Q: The target is the ribosomal silencing factor RsfS from Candidatus Amoebophilus: MPQVKRKNETKVDLVTAIVEGMQDKKAQDISVLNLKKIGSAVASYFILCTGQASTQIEAIAEGIMEAAYEKSGQRPWRKEGFANREWILLDYVDIVVHIFHRDKRDLYGLDMLWGDAEITHF

The starting nanobody, numbered sequentially, is: QVQLQESGGGLVQPGGSLRLSCAASGSVSSIIWTGWYRQPPGKQREWVATIFYNDIILYADSVKGRFAISRDNAKNTVYLQMNDLKPEDTAVYYCNALSLEEQSWGQGTQVTVSS

Predicted complex (target, then binder):
């Protein structure tokens, strides 16, 4: 990939690439949660979004991974949830991506749990 | 499936401490987070604290600085250390585990803070 330099990656570049991948696949309710002030967490950010169908959720996950690799040279070290595609988790260590079906996002109450996080909506 | 068993509840005076335990069994590797909830007498269940698989920890404002959640992965057990207990902390405390496929609850343990 000649246009991505692995040696010059920054965390801001990866966050941006993930959000753009979400937007390219028309994910909804895109939120970046800054966790740096909440505690001694390994991850600095959660990035959340919502899809309407299992096929869209899978396409969003694939779009995220493609954008992250093209712009930052990064792949998730852990990815889960592709069997049911109702909740996909992509773990980039400092950044954890959650892609929910609308019904599951409401059921799990995740938005309420983030009350002290600095949240940016897209 | 994941099964959860709480223990460690009891009667304590204001200012005292208790440590709750939530032992998990079954499909424990699938758990994304484990949390504590409580139900005060006559009130709705409310969230207390959560620990994620990657050790992110979140607390409700009412318990910050007084409660500490932790995990011992070798024992598949999550703890809630409760310090500086107040009468308003009186509740049944429930452990909750969430995986990508299901949510599991324990049966609860009673905590009573009374003079």
């Amino acid at each position: 990939m000649p246009q991505v330099k692995r040696k010059n990656e920054t965390k801001v570049d990866l966050v941006t690439a993930i959000v753009e991948g979400m937007q390219d696949k028309k994910a909804q309710d895109i939120s970046v949660l800054n966790l740096k002030k909440i505690g001694s967490a390994v991850a600095s950010y959660f990035i959340l979004c919502t899809g309407q169908a299992s096929t869209q959720i899978e396409a969003i996950a694939e779009g995220i991974m493609e954008a992250a690799y093209e712009k930052s040279g990064q792949r998730p070290w852990r990815k889960e949830g592709f069997a049911n595609r109702e909740w996909i988790l992509l773990d980039y260590v400092d950044i954890v991506v959650h892609i929910f079906h609308r019904d599951k996002r409401d059921l799990y109450g995740l938005d309420m749990l983030w009350g002290d996080a600095e949240i940016t909506h897209f | 499936q994941v099964q959860l068993q709480e223990s460690g509840g009891g009667l304590v005076q204001p200012g005292g401490s208790l440590r709750l335990s939530c032992a998990a069994s079954g499909s424990v590797s699938s758990i994304i987070w484990t949390g504590w909830y409580r139900q005060p007498p006559g009130k709705q269940r409310e969230w207390v604290a959560t620990i994620f698989y990657n050790d992110i920890i979140l607390y409700a404002d009412s318990v910050k600085g007084r409660f500490a959640i932790s995990r011992d992965n070798a024992k598949n057990t999550v703890y809630l250390q409760m310090n500086d207990l107040k009468p308003e902390d009186t509740a049944v405390y429930y452990c909750n585990a969430l995986s990508l496929e299901e949510q599991s609850w324990g049966q609860g343990t009673q905590v009573t803070v009374s003079s």

A: All structures and binding outcomes here are computed predictions, not measurements.

Q: Is tighter or looser binding predicted after Leu58Val in the binder's CDR2?

A: Looser. Leu58 rests against the target's Ile38, Leu113 and Trp114, and the mutant has no reliable pose. The shorter valine may reach this hydrophobic patch less well in the starting design.

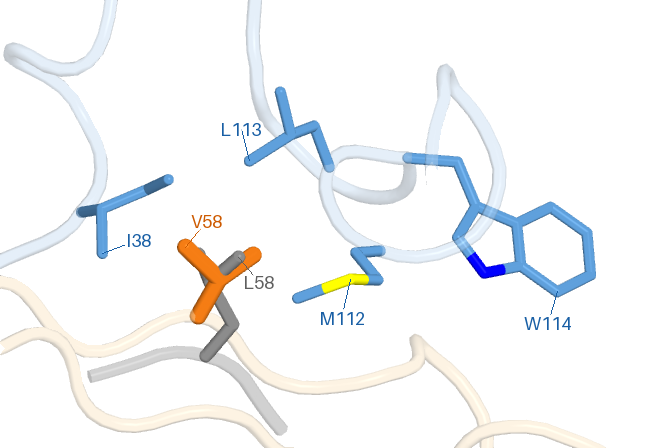
Leu58Val beside target Ile38, Leu113 and Trp114, with the old side chain gray, the new one orange and target residues blue. Only one of the repeated predictions is pictured each time, with dashes for its possible hydrogen bonds; some don't hold up in repeat predictions, and the text doesn't count them.

Q: Does Asp55Thr, also in CDR2, compromise predicted binding relative to the starting design?

A: Yes, it does. Asp55 only grazes the target's Ser40, so contacts don't explain why the mutant cannot be placed confidently.

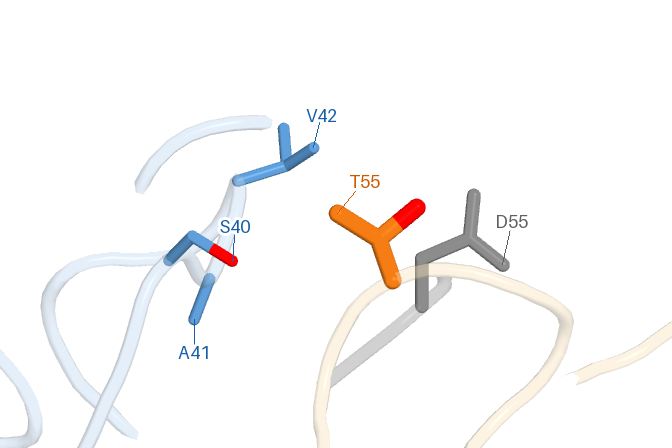
Asp55Thr, overlaid on the earlier pose, near target Ser40, Ala41 and Val42.

Q: Is Ser99Leu in CDR3 likely to harm binding?

A: Yes, it is predicted to, and no dependable pose emerges. Ser99 hardly meets the target's Trp87, so the cause may lie in the shape of the loop.

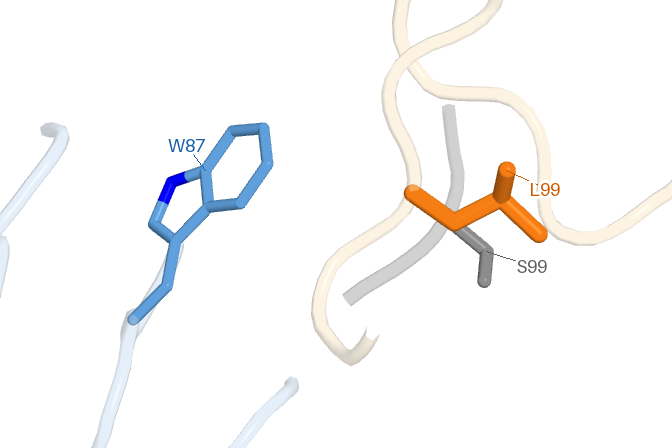
Ser99Leu beside target Trp87.

Q: Suppose Tyr53Lys/Asp55Leu/Leu100Phe were present. Would this be a poorer binder?

A: Yes, a poorer one is predicted, with no settled pose. In CDR2, Tyr53 lies against the target's Arg78 and Leu89 and hydrogen-bonds to its Asp91. In CDR3, Leu100 covers the target's Glu80, Gly81 and Trp87. Lysine brings a positive charge near that arginine and phenylalanine adds bulk, but any of the three mutations could be responsible.

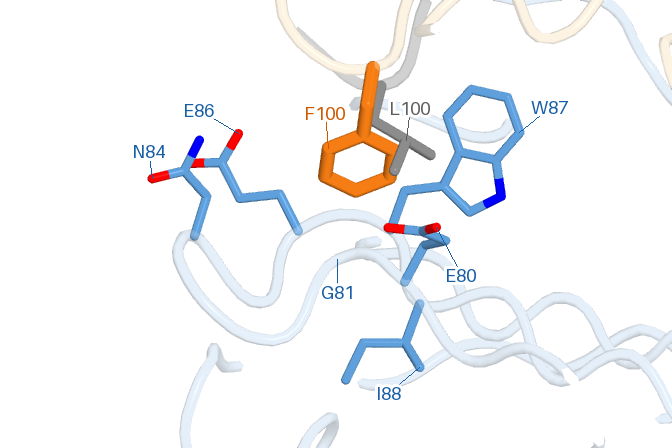
Leu100Phe, overlaid on the earlier pose, near target Glu80, Gly81 and Trp87.

Q: Should we expect tighter or looser binding after Leu100Ile?

A: Tighter, so this becomes the working design. Isoleucine keeps the target's Glu80 and Trp87 but leaves Gly81. Elsewhere, the binder's Tyr53 now presses on target Asp91, while its Leu58 loses target Ile38. Branching nearer the backbone may fit this surface better or steady CDR3.

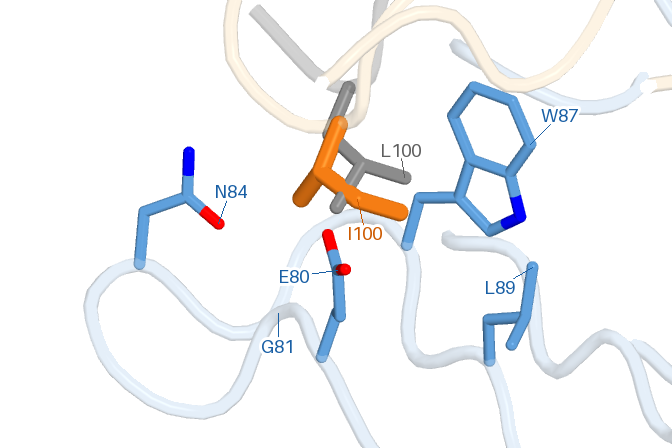
Leu100Ile beside target Glu80, Gly81 and Trp87.

Q: Does Trp33Met/Gln103Lys compromise modelled binding relative to the working design?

A: No, it roughly matches it, and is not kept. In CDR1, Trp33 touches the target's Trp87 and Met112, whereas methionine reaches Leu110. In CDR3, Gln103 leans on the target's Tyr108, which lysine only skims. Trading one hydrophobic contact for another seems tolerable here.

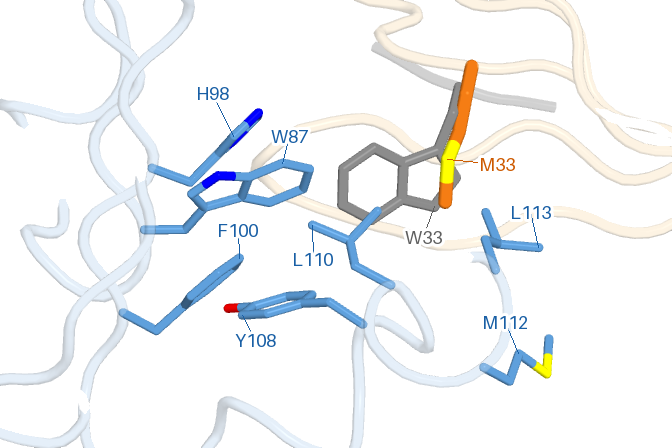
Trp33Met near target Trp87, Leu110 and Met112.

Q: Is Trp33Phe/Leu98Val likely to be harmful to binding?

A: No, it is predicted to be beneficial, and both mutations join the working design. Phe33 retains the target's Trp87 but gives up Met112. Val98, in CDR3, touches the target's Trp87 and Tyr108 just as leucine does. Smaller hydrophobic side chains may settle more easily around that tryptophan, though neither mutation can be credited alone.

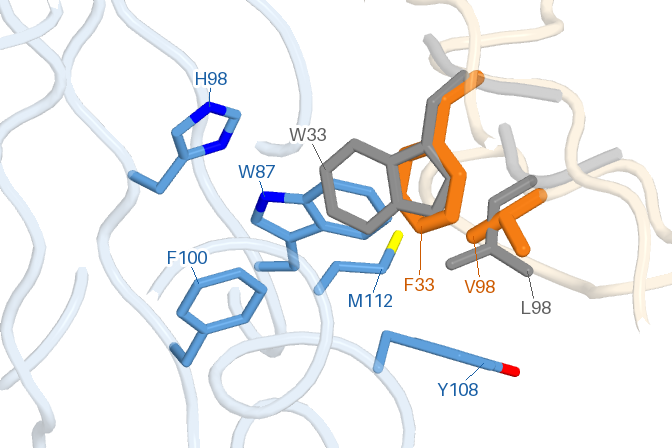
Trp33Phe/Leu98Val near target Trp87, Tyr108 and Met112.

Q: With Phe52Leu/Tyr53Gln in CDR2, would the nanobody bind more poorly?

A: Yes, far more poorly by prediction, and without a credible pose. Phe52 sits against the target's Phe46 and Leu113, while Tyr53 spans its Arg78, Leu89 and Asp91. Leucine is still hydrophobic and glutamine can still hydrogen-bond, which suggests that the size or flatness of at least one ring matters.

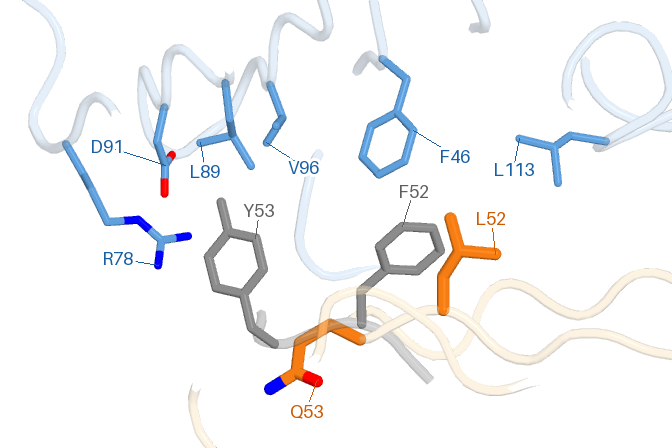
Phe52Leu/Tyr53Gln near target Phe46, Arg78, Leu89, Asp91 and Leu113.

Q: Is binding computed to be tighter or looser after Phe52Trp/Tyr53Asn/Leu58Tyr?

A: Much looser, with no trustworthy placement. Larger rings replace Phe52 and Leu58, the latter now nestled against the target's Ile38, Met112 and Leu113. They may crowd that patch, while asparagine is probably too short to reproduce tyrosine's hydrogen bond to target Asp91.

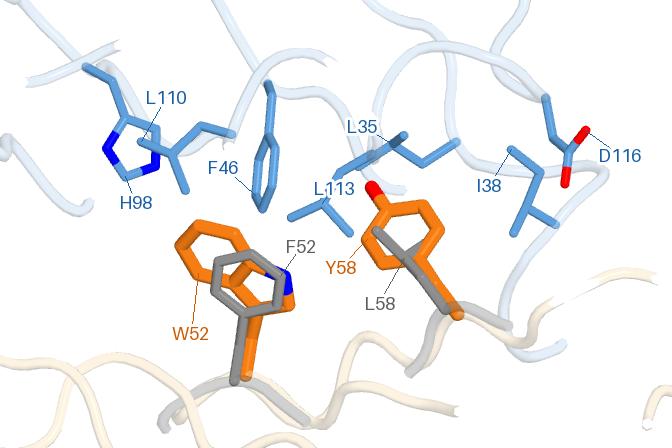
Phe52Trp/Leu58Tyr near target Ile38, Phe46 and Leu113.

Q: Does Ile56Val/Ile57Thr/Leu58Val in CDR2 compromise predicted binding?

A: No, it comes out about level, and the working design stays. Val56 keeps the target's Leu35 and Phe46, exchanging Ala43 for Ala41. Position 57 only brushes target Ile38 either way, and Val58 retains just Leu113. Since Leu58Val alone is unfavorable in the starting design, its effect appears to depend on the residues around it.

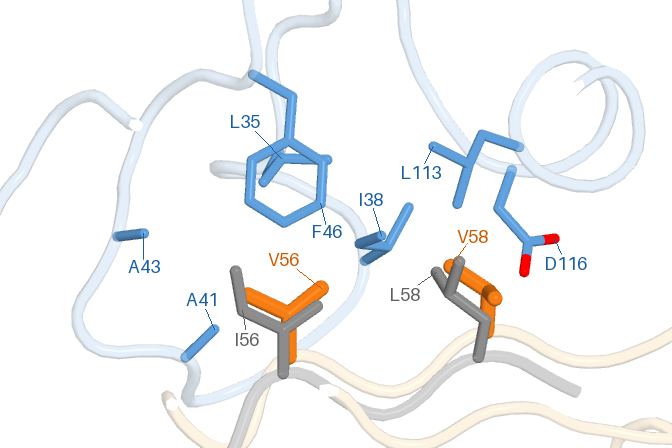
Ile56Val/Leu58Val near target Leu35, Ile38, Phe46 and Leu113.

Q: Is Phe33Trp/Phe52Ile/Leu58His likely to harm binding?

A: Yes, severe harm is predicted, and the pose becomes uncertain. The mutant restores bulk beside the target's Trp87, removes the ring facing its Phe46 and puts polar histidine by its Leu113. Each could plausibly disturb hydrophobic packing.

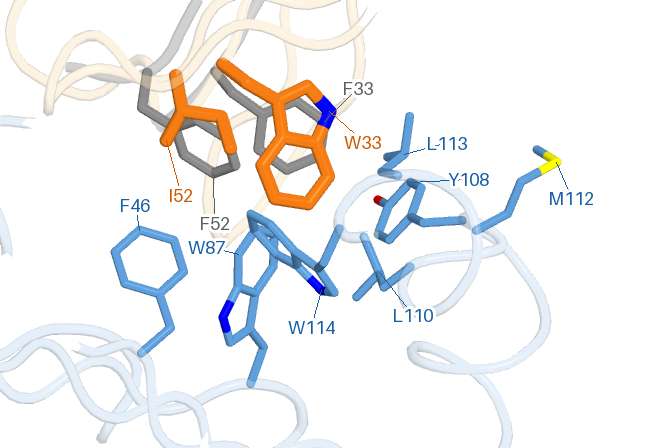
Phe33Trp/Phe52Ile near target Phe46, Trp87 and Leu113.

Q: Suppose Ser30Phe/Leu58Val/Gln103Ser were present. Would that make a poorer binder?

A: No, a better one in the prediction, and all three carry forward. Ser30 in CDR1 has no lasting contact, whereas phenylalanine lies on the target's Arg78 and Glu80, whose long side chains can support a ring. Val58 keeps target Leu113, swapping Ile38 and Met112 for Trp114, and Ser103 scarcely reaches target Tyr108.

Elsewhere, the binder's Ile56 gains target Trp114, its Ile100 gains Gly81 and its Tyr53 leaves Arg78. A like-charge approach between binder Asp61 and target Asp116 also disappears. The new ring is a plausible contributor, but its effect is not isolated.

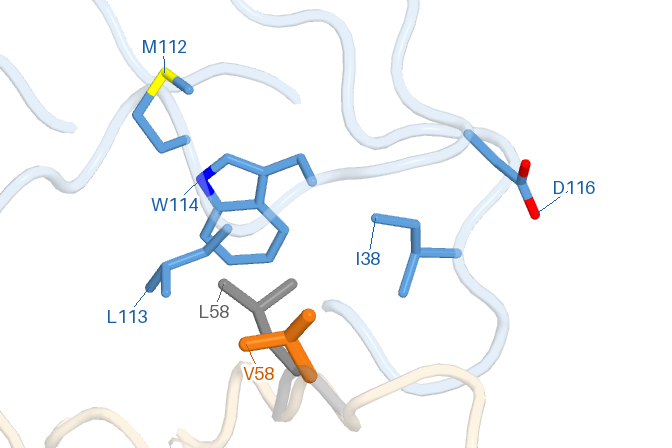
Leu58Val near target Ile38, Met112, Leu113 and Trp114.

Q: Tighter or looser predicted binding after Phe30Ser/Tyr53Arg?

A: Far looser. Ser30 gives up the target's Arg78 and Glu80. Arg53 forms a salt bridge with that Glu80, but sits against the like-charged Arg78 and abandons Leu89 and Asp91. The binder's Phe52 also loses target Leu113, and its Ile100 loses Gly81. One salt bridge apparently cannot make up for all this.

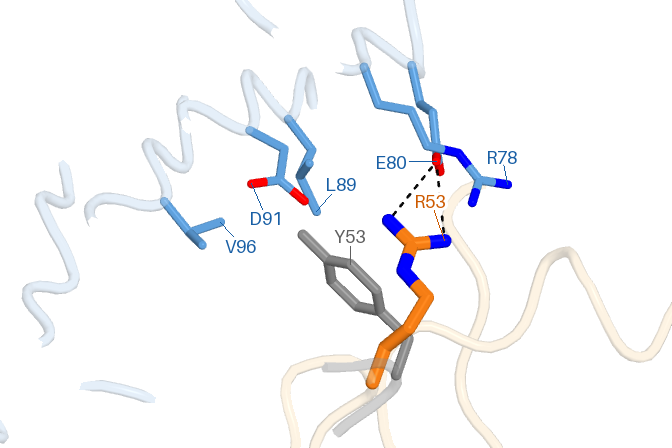
Tyr53Arg near target Arg78, Glu80, Leu89 and Asp91.

Q: Does Asp55Asn/Ile100Leu compromise computed binding relative to the working design?

A: Yes, it does. Neither residue at 55 holds a steady contact, and Leu100 keeps the target's Glu80 and Trp87 but loses Gly81. This fits the earlier preference for isoleucine, although Asn55 may contribute.

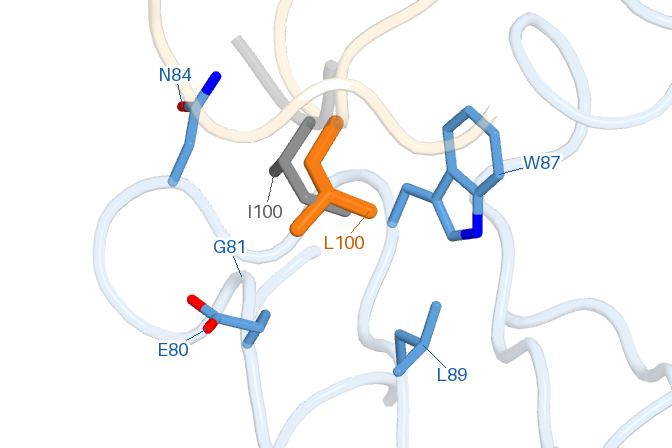
Ile100Leu beside target Glu80, Gly81 and Trp87.

Q: Is Phe30Leu/Val58Leu likely to be harmful?

A: Yes, binding is expected to weaken. Leu30 still touches the target's Arg78 and Glu80, though without a flat face. Leu58 keeps target Trp114 but trades Leu113 for Ile38, and the binder's Phe52 loses Leu113 too. Either the missing ring or poorer coverage of Leu113 could account for it.

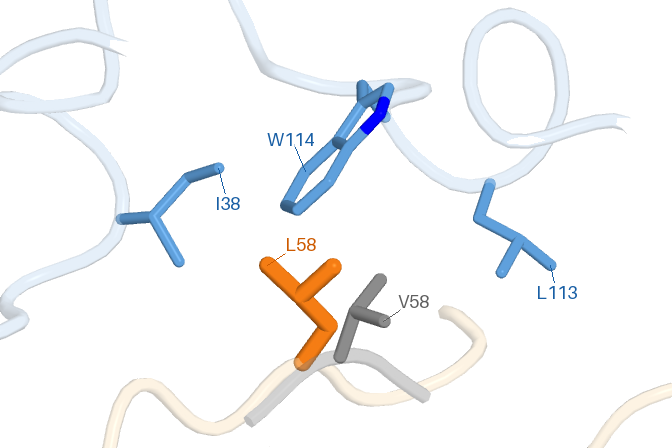
Val58Leu near target Ile38, Leu113 and Trp114.

Q: Would the binder be poorer with Ile56Val/Ile57Leu?

A: No, it is predicted to be about as good, and the working design is unchanged. Val56 holds the target's Phe46 while exchanging Ala43 and Trp114 for Leu35. Position 57 remains at the fringe, by target Ile38. Both positions seem to accept modest substitutions.

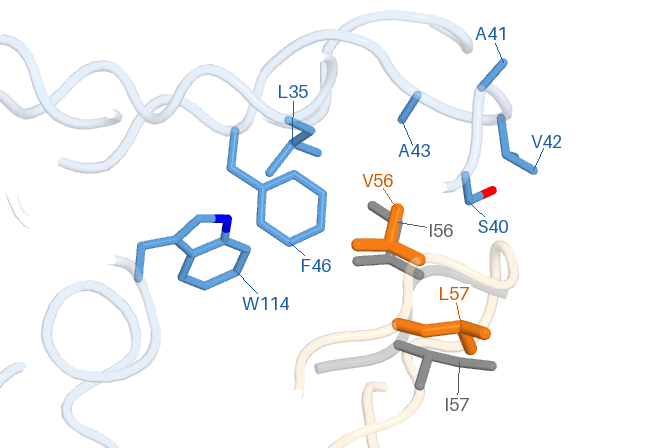
Ile56Val/Ile57Leu near target Leu35, Ala43, Phe46 and Trp114.

Q: Is tighter or looser binding expected after Thr50Asn/Ser99Gly, in CDR2 and CDR3?

A: Much looser. Before and after, position 50 only skirts the target's Leu113, and position 99 its Trp87. Yet the binder's Phe52 and Val58 both lose target Leu113, and its Ile100 loses Gly81. The original residues may brace the loops, which a flexible glycine would do poorly.

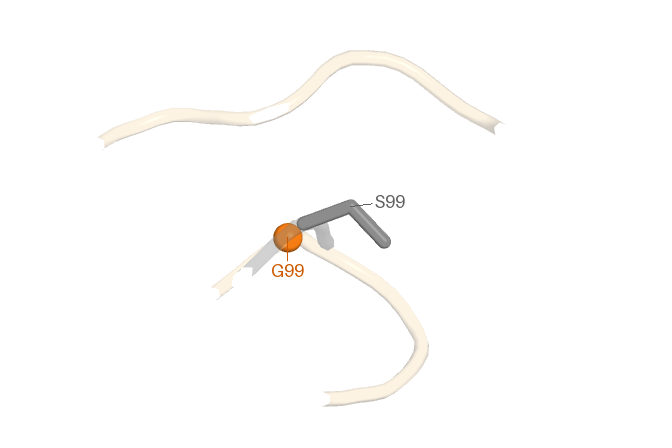
Ser99Gly, with no target residue close enough to be drawn.

Q: Does Phe30Tyr/Ile32Val in CDR1 compromise predicted binding?

A: Yes, it does. Val32 preserves isoleucine's contacts with the target's Trp87 and Leu89, but Tyr30 has no stable hold on Arg78 or Glu80. The binder's Tyr53 also packs less against target Asp91, and its Ile100 leaves Gly81. The added hydroxyl may displace the ring, or the smaller valine may shift the loop.

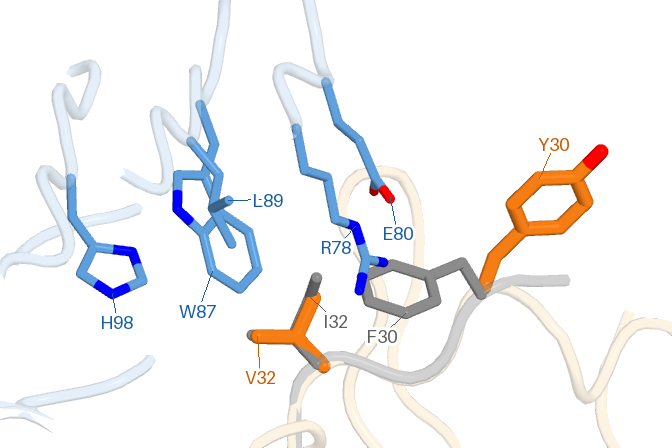
Phe30Tyr/Ile32Val near target Arg78, Glu80, Trp87 and Leu89.

Q: Which design is best overall?

A: The one carrying Ser30Phe/Trp33Phe/Leu58Val/Leu98Val/Leu100Ile/Gln103Ser, which has a confidently modelled interface and is predicted to bind far better than the start: QVQLQESGGGLVQPGGSLRLSCAASGSVSFIIFTGWYRQPPGKQREWVATIFYNDIIVYADSVKGRFAISRDNAKNTVYLQMNDLKPEDTAVYYCNAVSIEESSWGQGTQVTVSS

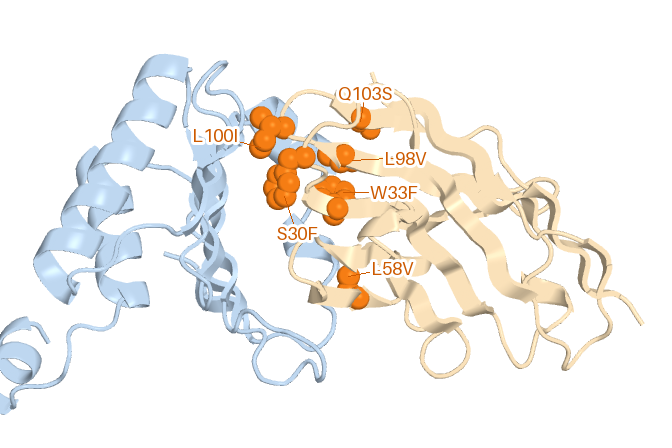
The final complex, with the target pale blue, the binder pale orange and side chains that differ from the start as orange spheres.

Q: What does this target want from a binder?

A: The predictions favor close hydrophobic packing on two neighboring patches. Around the target's strand residue Trp87, they favor compact, branched side chains: the binder's Ile32, Val98 and Ile100. The binder's Phe33 sits nearby, against target Tyr108 and Leu110 in the final complex. On the patch formed by the target's Phe46, Leu113 and Trp114, they favor the binder's Phe52, supported by Trp47, Val58 and isoleucine or valine at 56.

At the polar edges, they favor the binder's Phe30 over target Arg78 and Glu80, and Tyr53 lying on target Leu89 while hydrogen-bonding to Asp91. The binder's framework Lys64 adds a salt bridge to target Asp116.

The predictions argue against replacing the binder's Phe52 or Tyr53, or putting tyrosine or histidine at 58, though that evidence comes from combined mutations. They also favor leaving Thr50, Asp55 and Ser99 alone: these hardly touch the target, yet every mutant that changes one is predicted to bind worse.